Minibinder variants against the Viridibacillus competence protein

Target, the competence protein from Viridibacillus: MDEKLTKLSNFTLSFSTFALMPVFEGNHIYTRVVEKEREFLVDARPSRVIHKSCSDYGTSFKLATNKSKEYLGARHKLPIVVAYDYGTPCIFMPTLSPSSHYNVWFAMHAIEFFEDAGPSKSLVSFKNGQDVEVDVSVITMRTQLAMAYFLQQRFEIKRPSLF

Starting binder: SKSSRVSLEDLEFLAELYAVADRRYDAEFPGSDDALARLAFQKRVIERIFDGEIHDPNISDEGLAAMADPERSERLRRTFYALWADLLAELLAQ

Backbone model:
Amino acid sequence: MDEKLTKLSNFTLSFSTFALMPVFEGNHIYTRVVEKEREFLVDARPSRVIHKSCSDYGTSFKLATNKSKEYLGARHKLPIVVAYDYGTPCIFMPTLSPSSHYNVWFAMHAIEFFEDAGPSKSLVSFKNGQDVEVDVSVITMRTQLAMAYFLQQRFEIKRPSLF
Amino acid sequence: SKSSRVSLEDLEFLAELYAVADRRYDAEFPGSDDALARLAFQKRVIERIFDGEIHDPNISDEGLAAMADPERSERLRRTFYALWADLLAELLAQ
């Protein structure tokens, strides 16, 4: 692999962020960040990027996960709310356990469609027309996206009661 | 060609139905944390919504239109049962 790939040391995800994908180079794991207008590497694994992003928005990965457990039950692959923008939750969903080095985080809002790409593989197309391939079945993608929609529904229902 | 794409609109509408069913479960069984009972109750409520036995104002006009269209309704039912089976299997593996 070309060692000249740009690597950022300080990155916080936003609503422009579509995916956090692991990249393995030697004994190191970097994050390939796919965004609406750009793509780059971060010198941290995806779990570190999502944890730091939660902290930067004033929560934590643990708090976000515990809130998701409250709504969805204890599960291994929970979507989480990382941030809010004027009451709109920024929800990221994992493809595997968050502790897996192979886990990919997808922004729920970024996906246009996904489809079968072979045994235990899915093609994921983003709203900007870019595609990525992931090593999970369409069944897994369907379940994870459904869980993200469930989280959105439960979260929004509780919030409107404040007005 | 046969569609291999998962309909995100269908998943979103199913999430509406699950939210309606959850609200009804919470009202009938306040404080319950019985996940299996909740999942079984959700299935029964959503089935009755599909069959027109329950009318709920929290179902969107788009959702009502989707259930009224025979082809869309049939697809929604198939996706619902597939998803419910996956959720049940995950729960039982705990």

All structures and outcomes described here are computed predictions, untested by experiment.

1. The first variant changed binder leucine 87, which lay in helix 4 against the target's Phe150, to tryptophan. The mutation was predicted to boost binding and was kept. Trp87 touched target Thr143, Ala146, Met147 and Phe150, and its backbone hydrogen-bonded to Arg75. The larger ring probably helped by covering more of this mostly nonpolar helical surface.

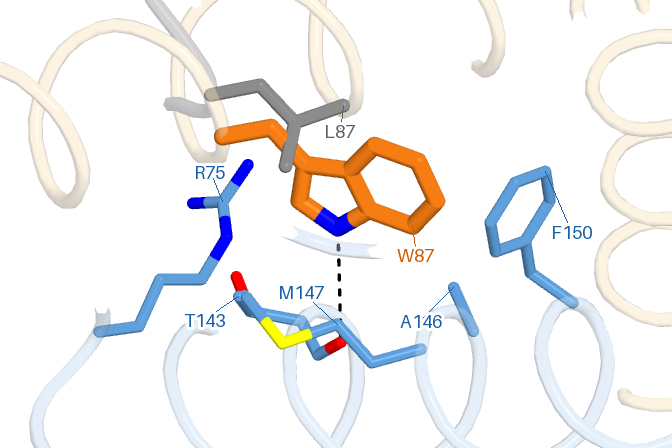
Leucine 87 (gray, old) to tryptophan (orange, new), with target Arg75, Thr143, Ala146, Met147 and Phe150 in blue. The close-ups each come from a single predicted structure, whose polar contacts are dashed; only those that persist from model to model count as bonds in the text.

2. Binder leucine 8 went to tryptophan, alanine 15 to tyrosine and leucine 83 to methionine. On the target, the first had touched Ile111, Phe114 and Leu145, the second Tyr149 and Phe150, and the third Ala146. This variant scored far below the best design so far. The binder shifted, its Trp8 left target Ile111 and Phe114, and its Arg5 lost a salt bridge to target Glu115. Added bulk may have spoiled the fit, though no single mutation could be blamed.

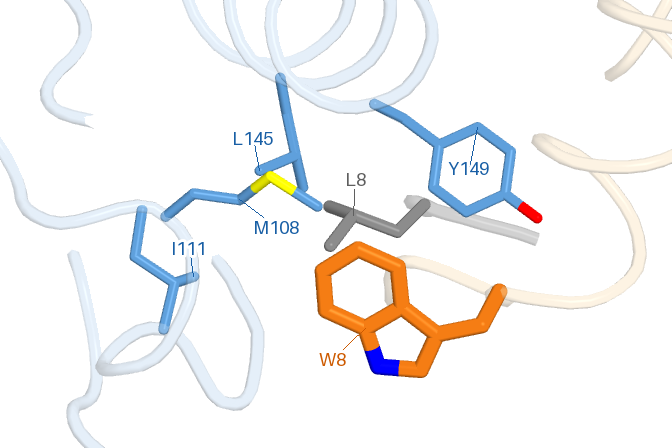
Leucine 8 to tryptophan, the old binder overlaid on the new pose, with target Met108, Ile111, Leu145 and Tyr149.

3. Serine 4, a binder loop residue grazing target Phe114, Glu115 and Asp116, was changed to arginine. Predicted binding hardly moved, and serine stayed. Arginine remained just as peripheral, forming no salt bridge with either acidic neighbor.

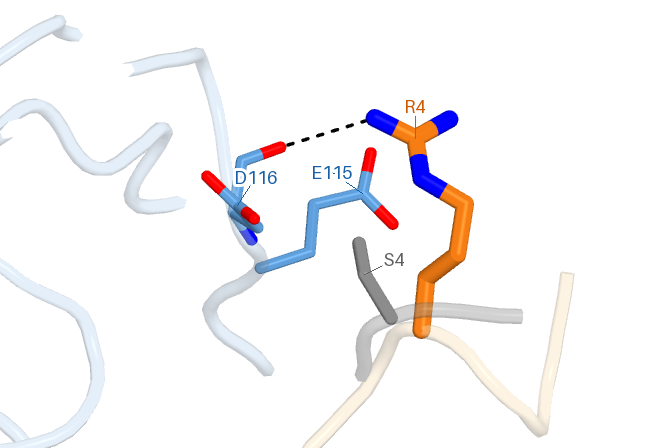
Serine 4 to arginine, beside target Glu115 and Asp116.

4. Binder arginine 23 went to glutamine, leucine 83 to arginine and leucine 91 to methionine. Arg23 had touched target Arg154 and hydrogen-bonded to the Gln153 backbone, Leu83 had rested on target Ala146, and Leu91 had brushed target Ala74 and Arg75. The calculation strongly disfavored the combination and could not place the binder reliably. A charge forced against Ala146 was one possible cause, but was not tested alone.

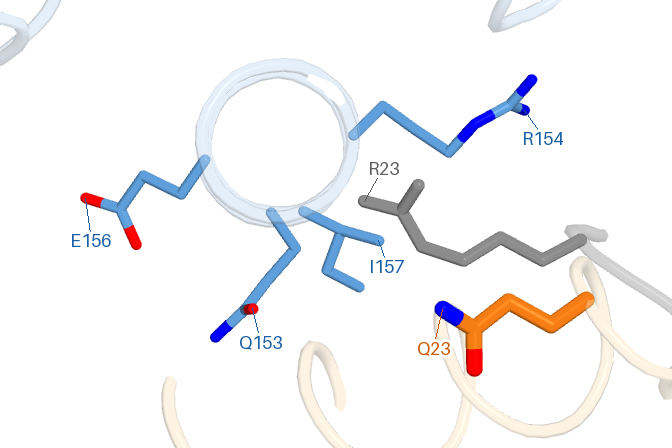
Arginine 23 to glutamine, with target Gln153, Arg154, Glu156 and Ile157.

5. In binder helix 1, glutamate 12, which leaned on target Tyr149, was changed to arginine. The variant scored above the best design so far and replaced it. Arg12 kept that contact and added a hydrogen bond to the tyrosine, which may have outweighed repulsion from the target's nearby Lys127.

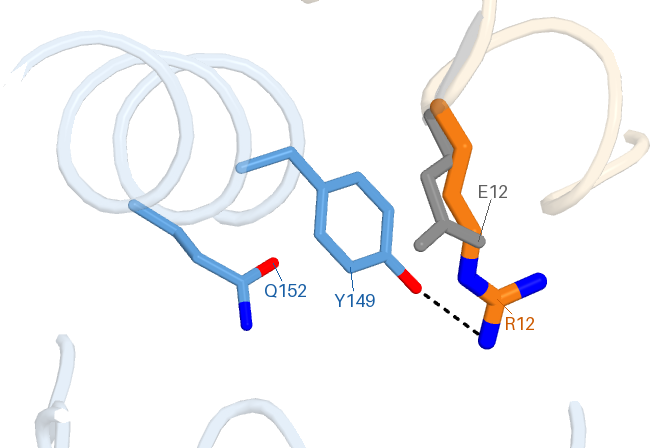
Glutamate 12 to arginine, near target Tyr149 and Gln152.

6. Binder leucine 8 went to lysine, aspartate 86 to histidine and glutamine 94 to aspartate. Leu8 had sat against target Ile111, Phe113, Phe114 and Leu145, while Asp86 had bonded with target Arg142 and Thr143, and Gln94 with target His76. These mutations were predicted to diminish binding sharply. Lys8 left the hydrophobic patch to pair with target Glu112, His86 lacked the salt bridge to target Arg142, and Asp94 made no lasting contact. Any of these losses could have contributed.

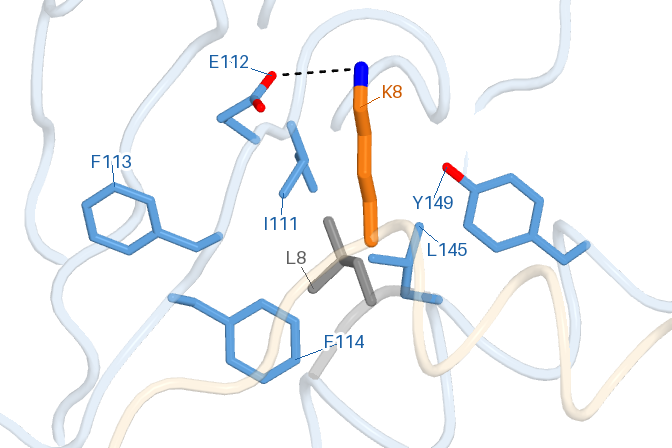
Leucine 8 to lysine, with target Ile111, Glu112, Phe114 and Tyr149.

7. Binder leucine 11 went to methionine, glutamate 90 to leucine and glutamine 94 to tyrosine. Leu11 had touched target Arg142, Leu145 and Tyr149, Glu90 had formed salt bridges with target Arg75 and Lys77, and Gln94 had met target Ala74 and His76. The variant scored far below the best design so far. No dependable binding arrangement emerged, so contacts could not explain the drop.

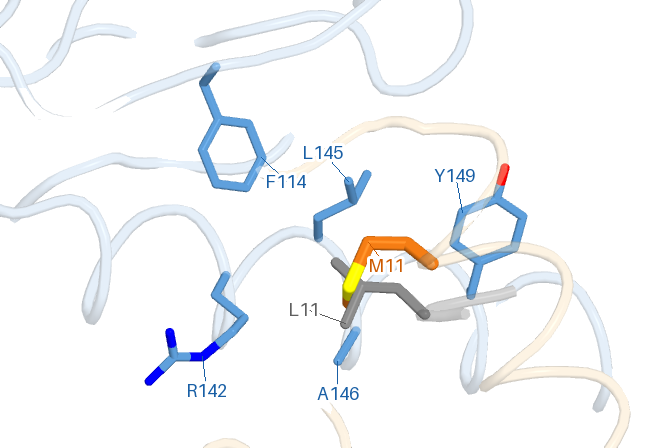
Leucine 11 to methionine, among target Phe114, Arg142, Leu145 and Tyr149.

8. Aspartate 86 in binder helix 4, salt-bridged to target Arg142 and hydrogen-bonded to Thr143, was changed to leucine. The calculation disfavored it. Leu86 only skimmed target Ile139 and Thr143, and the binder's Trp87 lost contact with target Ala146 and Phe150. This position appeared to need a polar group.

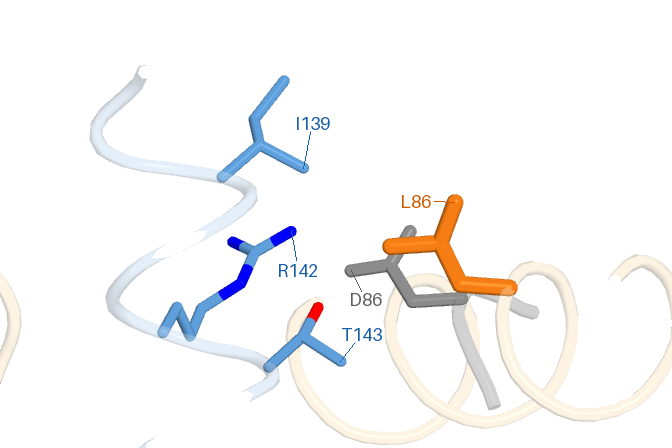
Aspartate 86 to leucine, facing target Ile139, Arg142 and Thr143.

9. Binder leucine 8, on the target patch of Ile111, Phe113, Phe114 and Leu145, was changed to alanine. It scored about level with the best design so far, which was retained. Ala8 touched target Ile111 and Glu112, and backbone hydrogen bonds joined it to Glu112 and binder Val6 to target Phe114. Pairing with this target strand plausibly offset the lost side-chain packing.

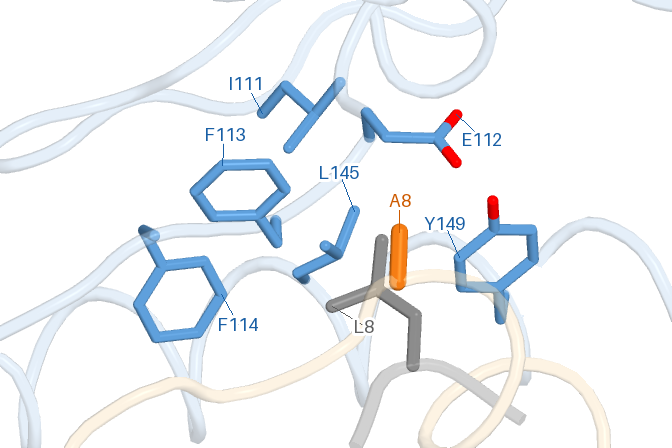
Leucine 8 to alanine, with target Ile111 through Phe114, Leu145 and Tyr149.

10. The same leucine 8 was changed to arginine. Predicted binding diminished greatly. Both backbone hydrogen bonds seen with alanine formed, as did a salt bridge to target Glu112, but Arg8 abandoned the hydrophobic patch and approached target Lys127. Lost packing and like-charge repulsion probably outweighed the new bonds.

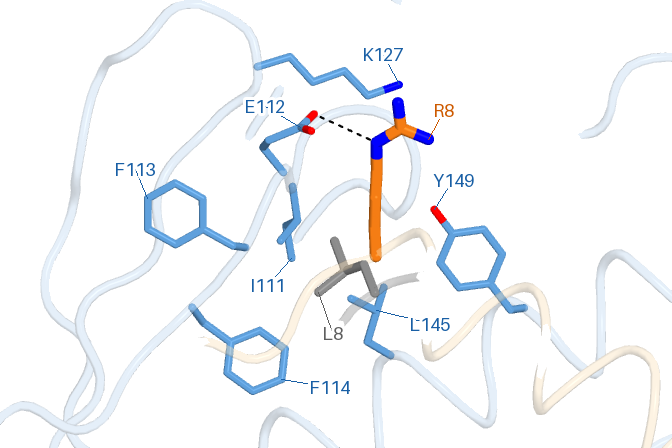
Leucine 8 to arginine, with target Ile111, Glu112, Lys127 and Tyr149.

11. Binder arginine 23, which hydrogen-bonded to the target's Gln153 backbone and lay by Arg154 and Ile157, was changed to methionine. The calculation had no clear preference, so arginine remained. Met23 rested against target Arg154 and Ile157, and relief from repulsion may have balanced the missing hydrogen bond.

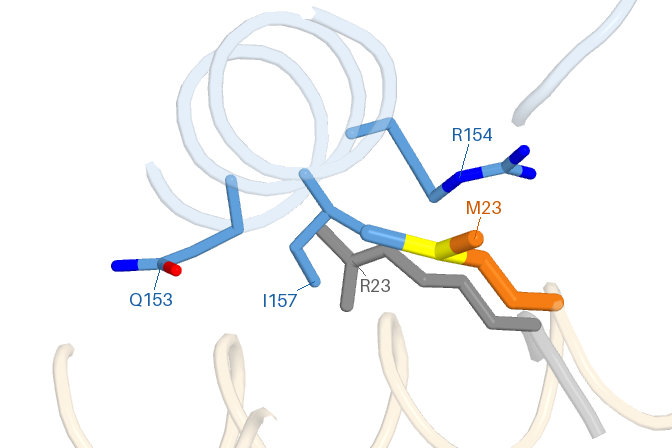
Arginine 23 to methionine, beside target Gln153, Arg154 and Ile157.

12. Glutamine 42 in binder helix 2, in marginal contact with target Phe150, was changed to leucine. This scored below the best design so far. Leu42 had no stable partner, while binder Trp87 lost contacts with target Arg75 and Ala146, and binder Glu90 its salt bridge to target Lys77. The effect seemed indirect, and its cause was unclear.

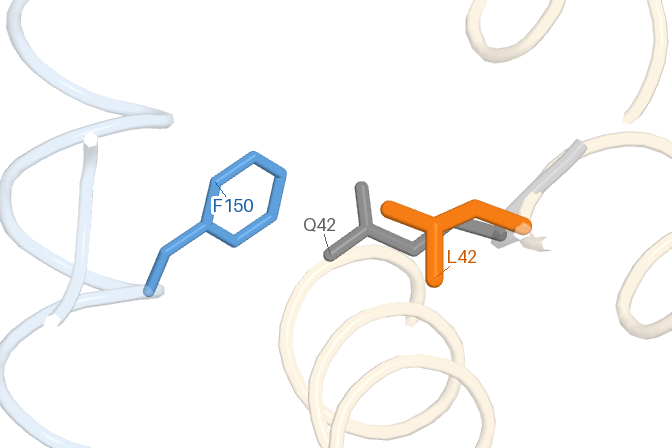
Glutamine 42 to leucine, with target Phe150.

13. Binder leucine 8, still on its hydrophobic patch, was changed to asparagine. The mutation was disfavored by the calculation. Asn8 hydrogen-bonded to target Tyr149 and the backbones of Met108, Ile111 and Glu112, but no longer touched Phe113 or Phe114. Those bonds may not have repaid the cost of removing an amide from water.

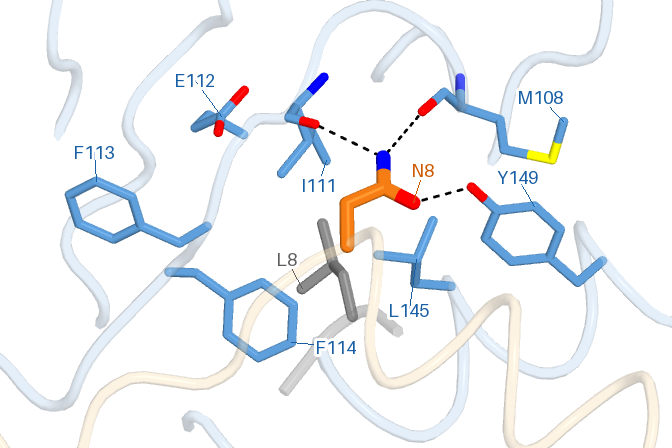
Leucine 8 to asparagine, among target Met108, Ile111, Glu112 and Tyr149.

14. Glutamate 90 in binder helix 4, the partner of target Arg75 and Lys77, was changed to isoleucine. This was predicted to diminish binding severely. Ile90 scarcely reached target Arg75 and Thr143, and binder Trp87 and Gln94 also lost hydrogen bonds. The vanished salt bridges were the likeliest cause.

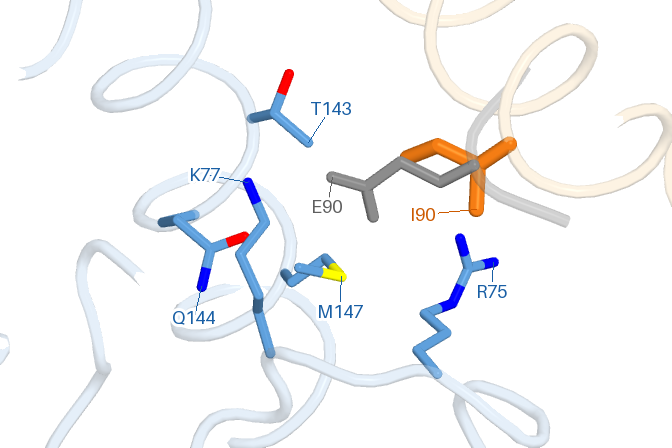
Glutamate 90 to isoleucine, near target Arg75, Lys77 and Thr143.

15. Binder serine 7 went to tyrosine, leucine 8 to alanine and tryptophan 87 back to leucine. Ser7 had lacked a steady partner, Leu8 had covered the hydrophobic patch, and Trp87 had engaged target Arg75, Ala146, Met147 and Phe150. The calculation favored this variant, and all three mutations were carried forward. In a shifted pose, Tyr7 lay on target Phe113, Ala8 and Val6 formed the backbone bonds seen in variant 9, and Leu87 touched only target Phe150. Aromatic packing by Tyr7 was a plausible contributor, since Ala8 alone had been neutral and Trp87 had earlier outscored leucine, but no variant isolated it.

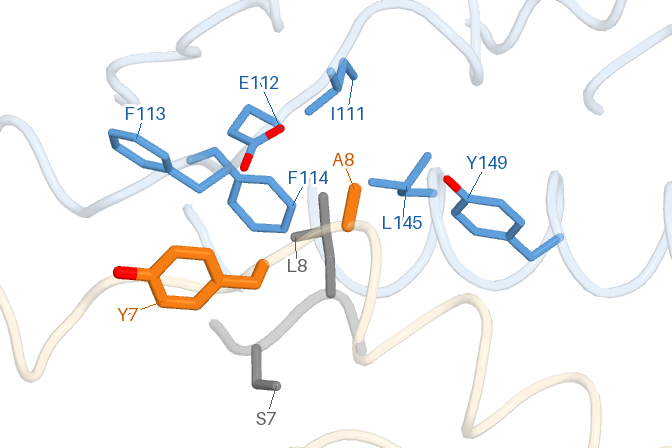
Leucine 8 to alanine and serine 7 to tyrosine, with target Ile111 through Phe114, Leu145 and Tyr149.

16. Binder alanine 8, now against target Ile111 and Glu112, was changed to methionine. The variant scored below the best design so far. Met8 additionally reached target Met108, Phe114, Leu145 and Tyr149, while binder Leu11 lost touch with target Arg142. The wider contact did not explain the result, though confining a long, flexible side chain may have been costly.

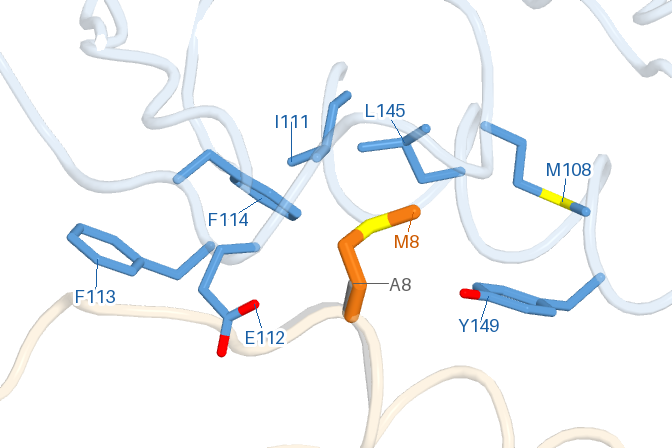
Alanine 8 to methionine, with target Met108, Ile111, Glu112, Phe114 and Leu145.

17. Binder serine 1 went to tyrosine, proline 57 to isoleucine and aspartate 86 to serine. Ser1 had grazed target Glu115, the Pro57 backbone had hydrogen-bonded to target Arg159, and Asp86 had paired with target Arg142. Predicted binding was essentially unchanged, and none was kept. Tyr1 and Ile57 made no persistent contacts, but Ser86 hydrogen-bonded to target Arg142, perhaps standing in for the salt bridge.

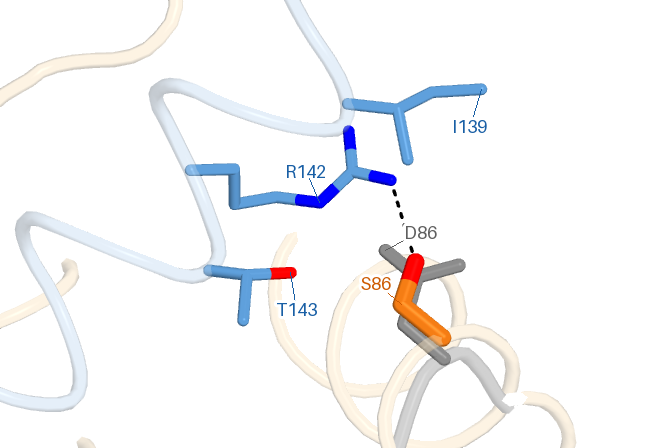
Aspartate 86 to serine, facing target Ile139, Arg142 and Thr143.

18. Binder aspartate 22 went to glutamine, arginine 24 to phenylalanine and threonine 79 to glutamine. The first two had no consistent target contact, and Thr79 just reached target Arg142. The variant scored on a par with the best design so far and was set aside. The replacements were equally detached, which probably explained the indifference.

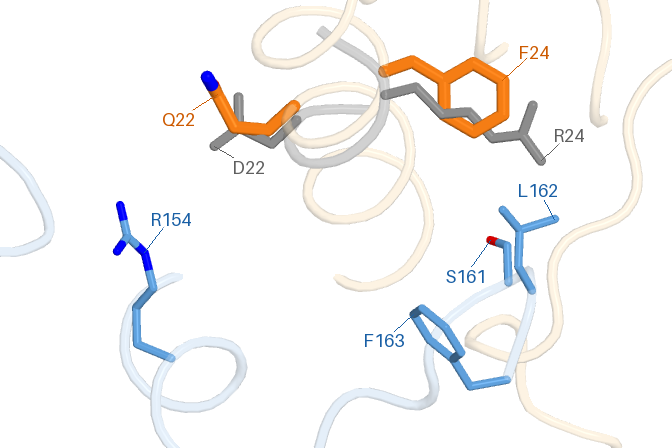
Arginine 24 to phenylalanine and aspartate 22 to glutamine, with target Arg154, Ser161, Leu162 and Phe163.

Variant 15 was the best overall. It differed from the start by Tyr7, Ala8 and Arg12, scored far above it, and had a confidently predicted interface.

Final binder: SKSSRVYAEDLRFLAELYAVADRRYDAEFPGSDDALARLAFQKRVIERIFDGEIHDPNISDEGLAAMADPERSERLRRTFYALWADLLAELLAQ

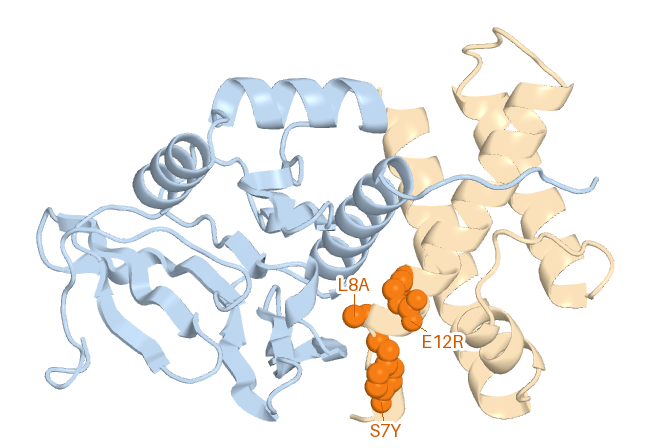
The final complex, with the target pale blue, the binder pale orange and side chains that differ from the start as orange spheres.

The predictions favored a binder whose Val6 and Ala8 paired backbone to backbone with target Phe114 and Glu112, with an aromatic residue at position 7 over target Phe113. Binder position 8 did best with alanine or leucine, whereas arginine, asparagine and methionine were each disfavored despite making new contacts. Binder Leu11, Ala15, Tyr18, Leu83 and Leu87 formed a largely nonpolar face against the target helix from Arg142 to Phe150, and arginine was preferred to glutamate at position 12, beside target Tyr149. Tryptophan at binder position 87 helped the starting design but was not required.

Against the target's basic residues, the calculation favored glutamate at binder position 90 for Arg75, and aspartate, or possibly serine, at 86 for Arg142. Hydrophobic replacements at either position were among the clearest things to avoid, and leucine at 42 was also disfavored. Added bulk at 8, 15 and 83, and a positive charge at 83, fared badly in the predictions, though only ever in combination with other mutations.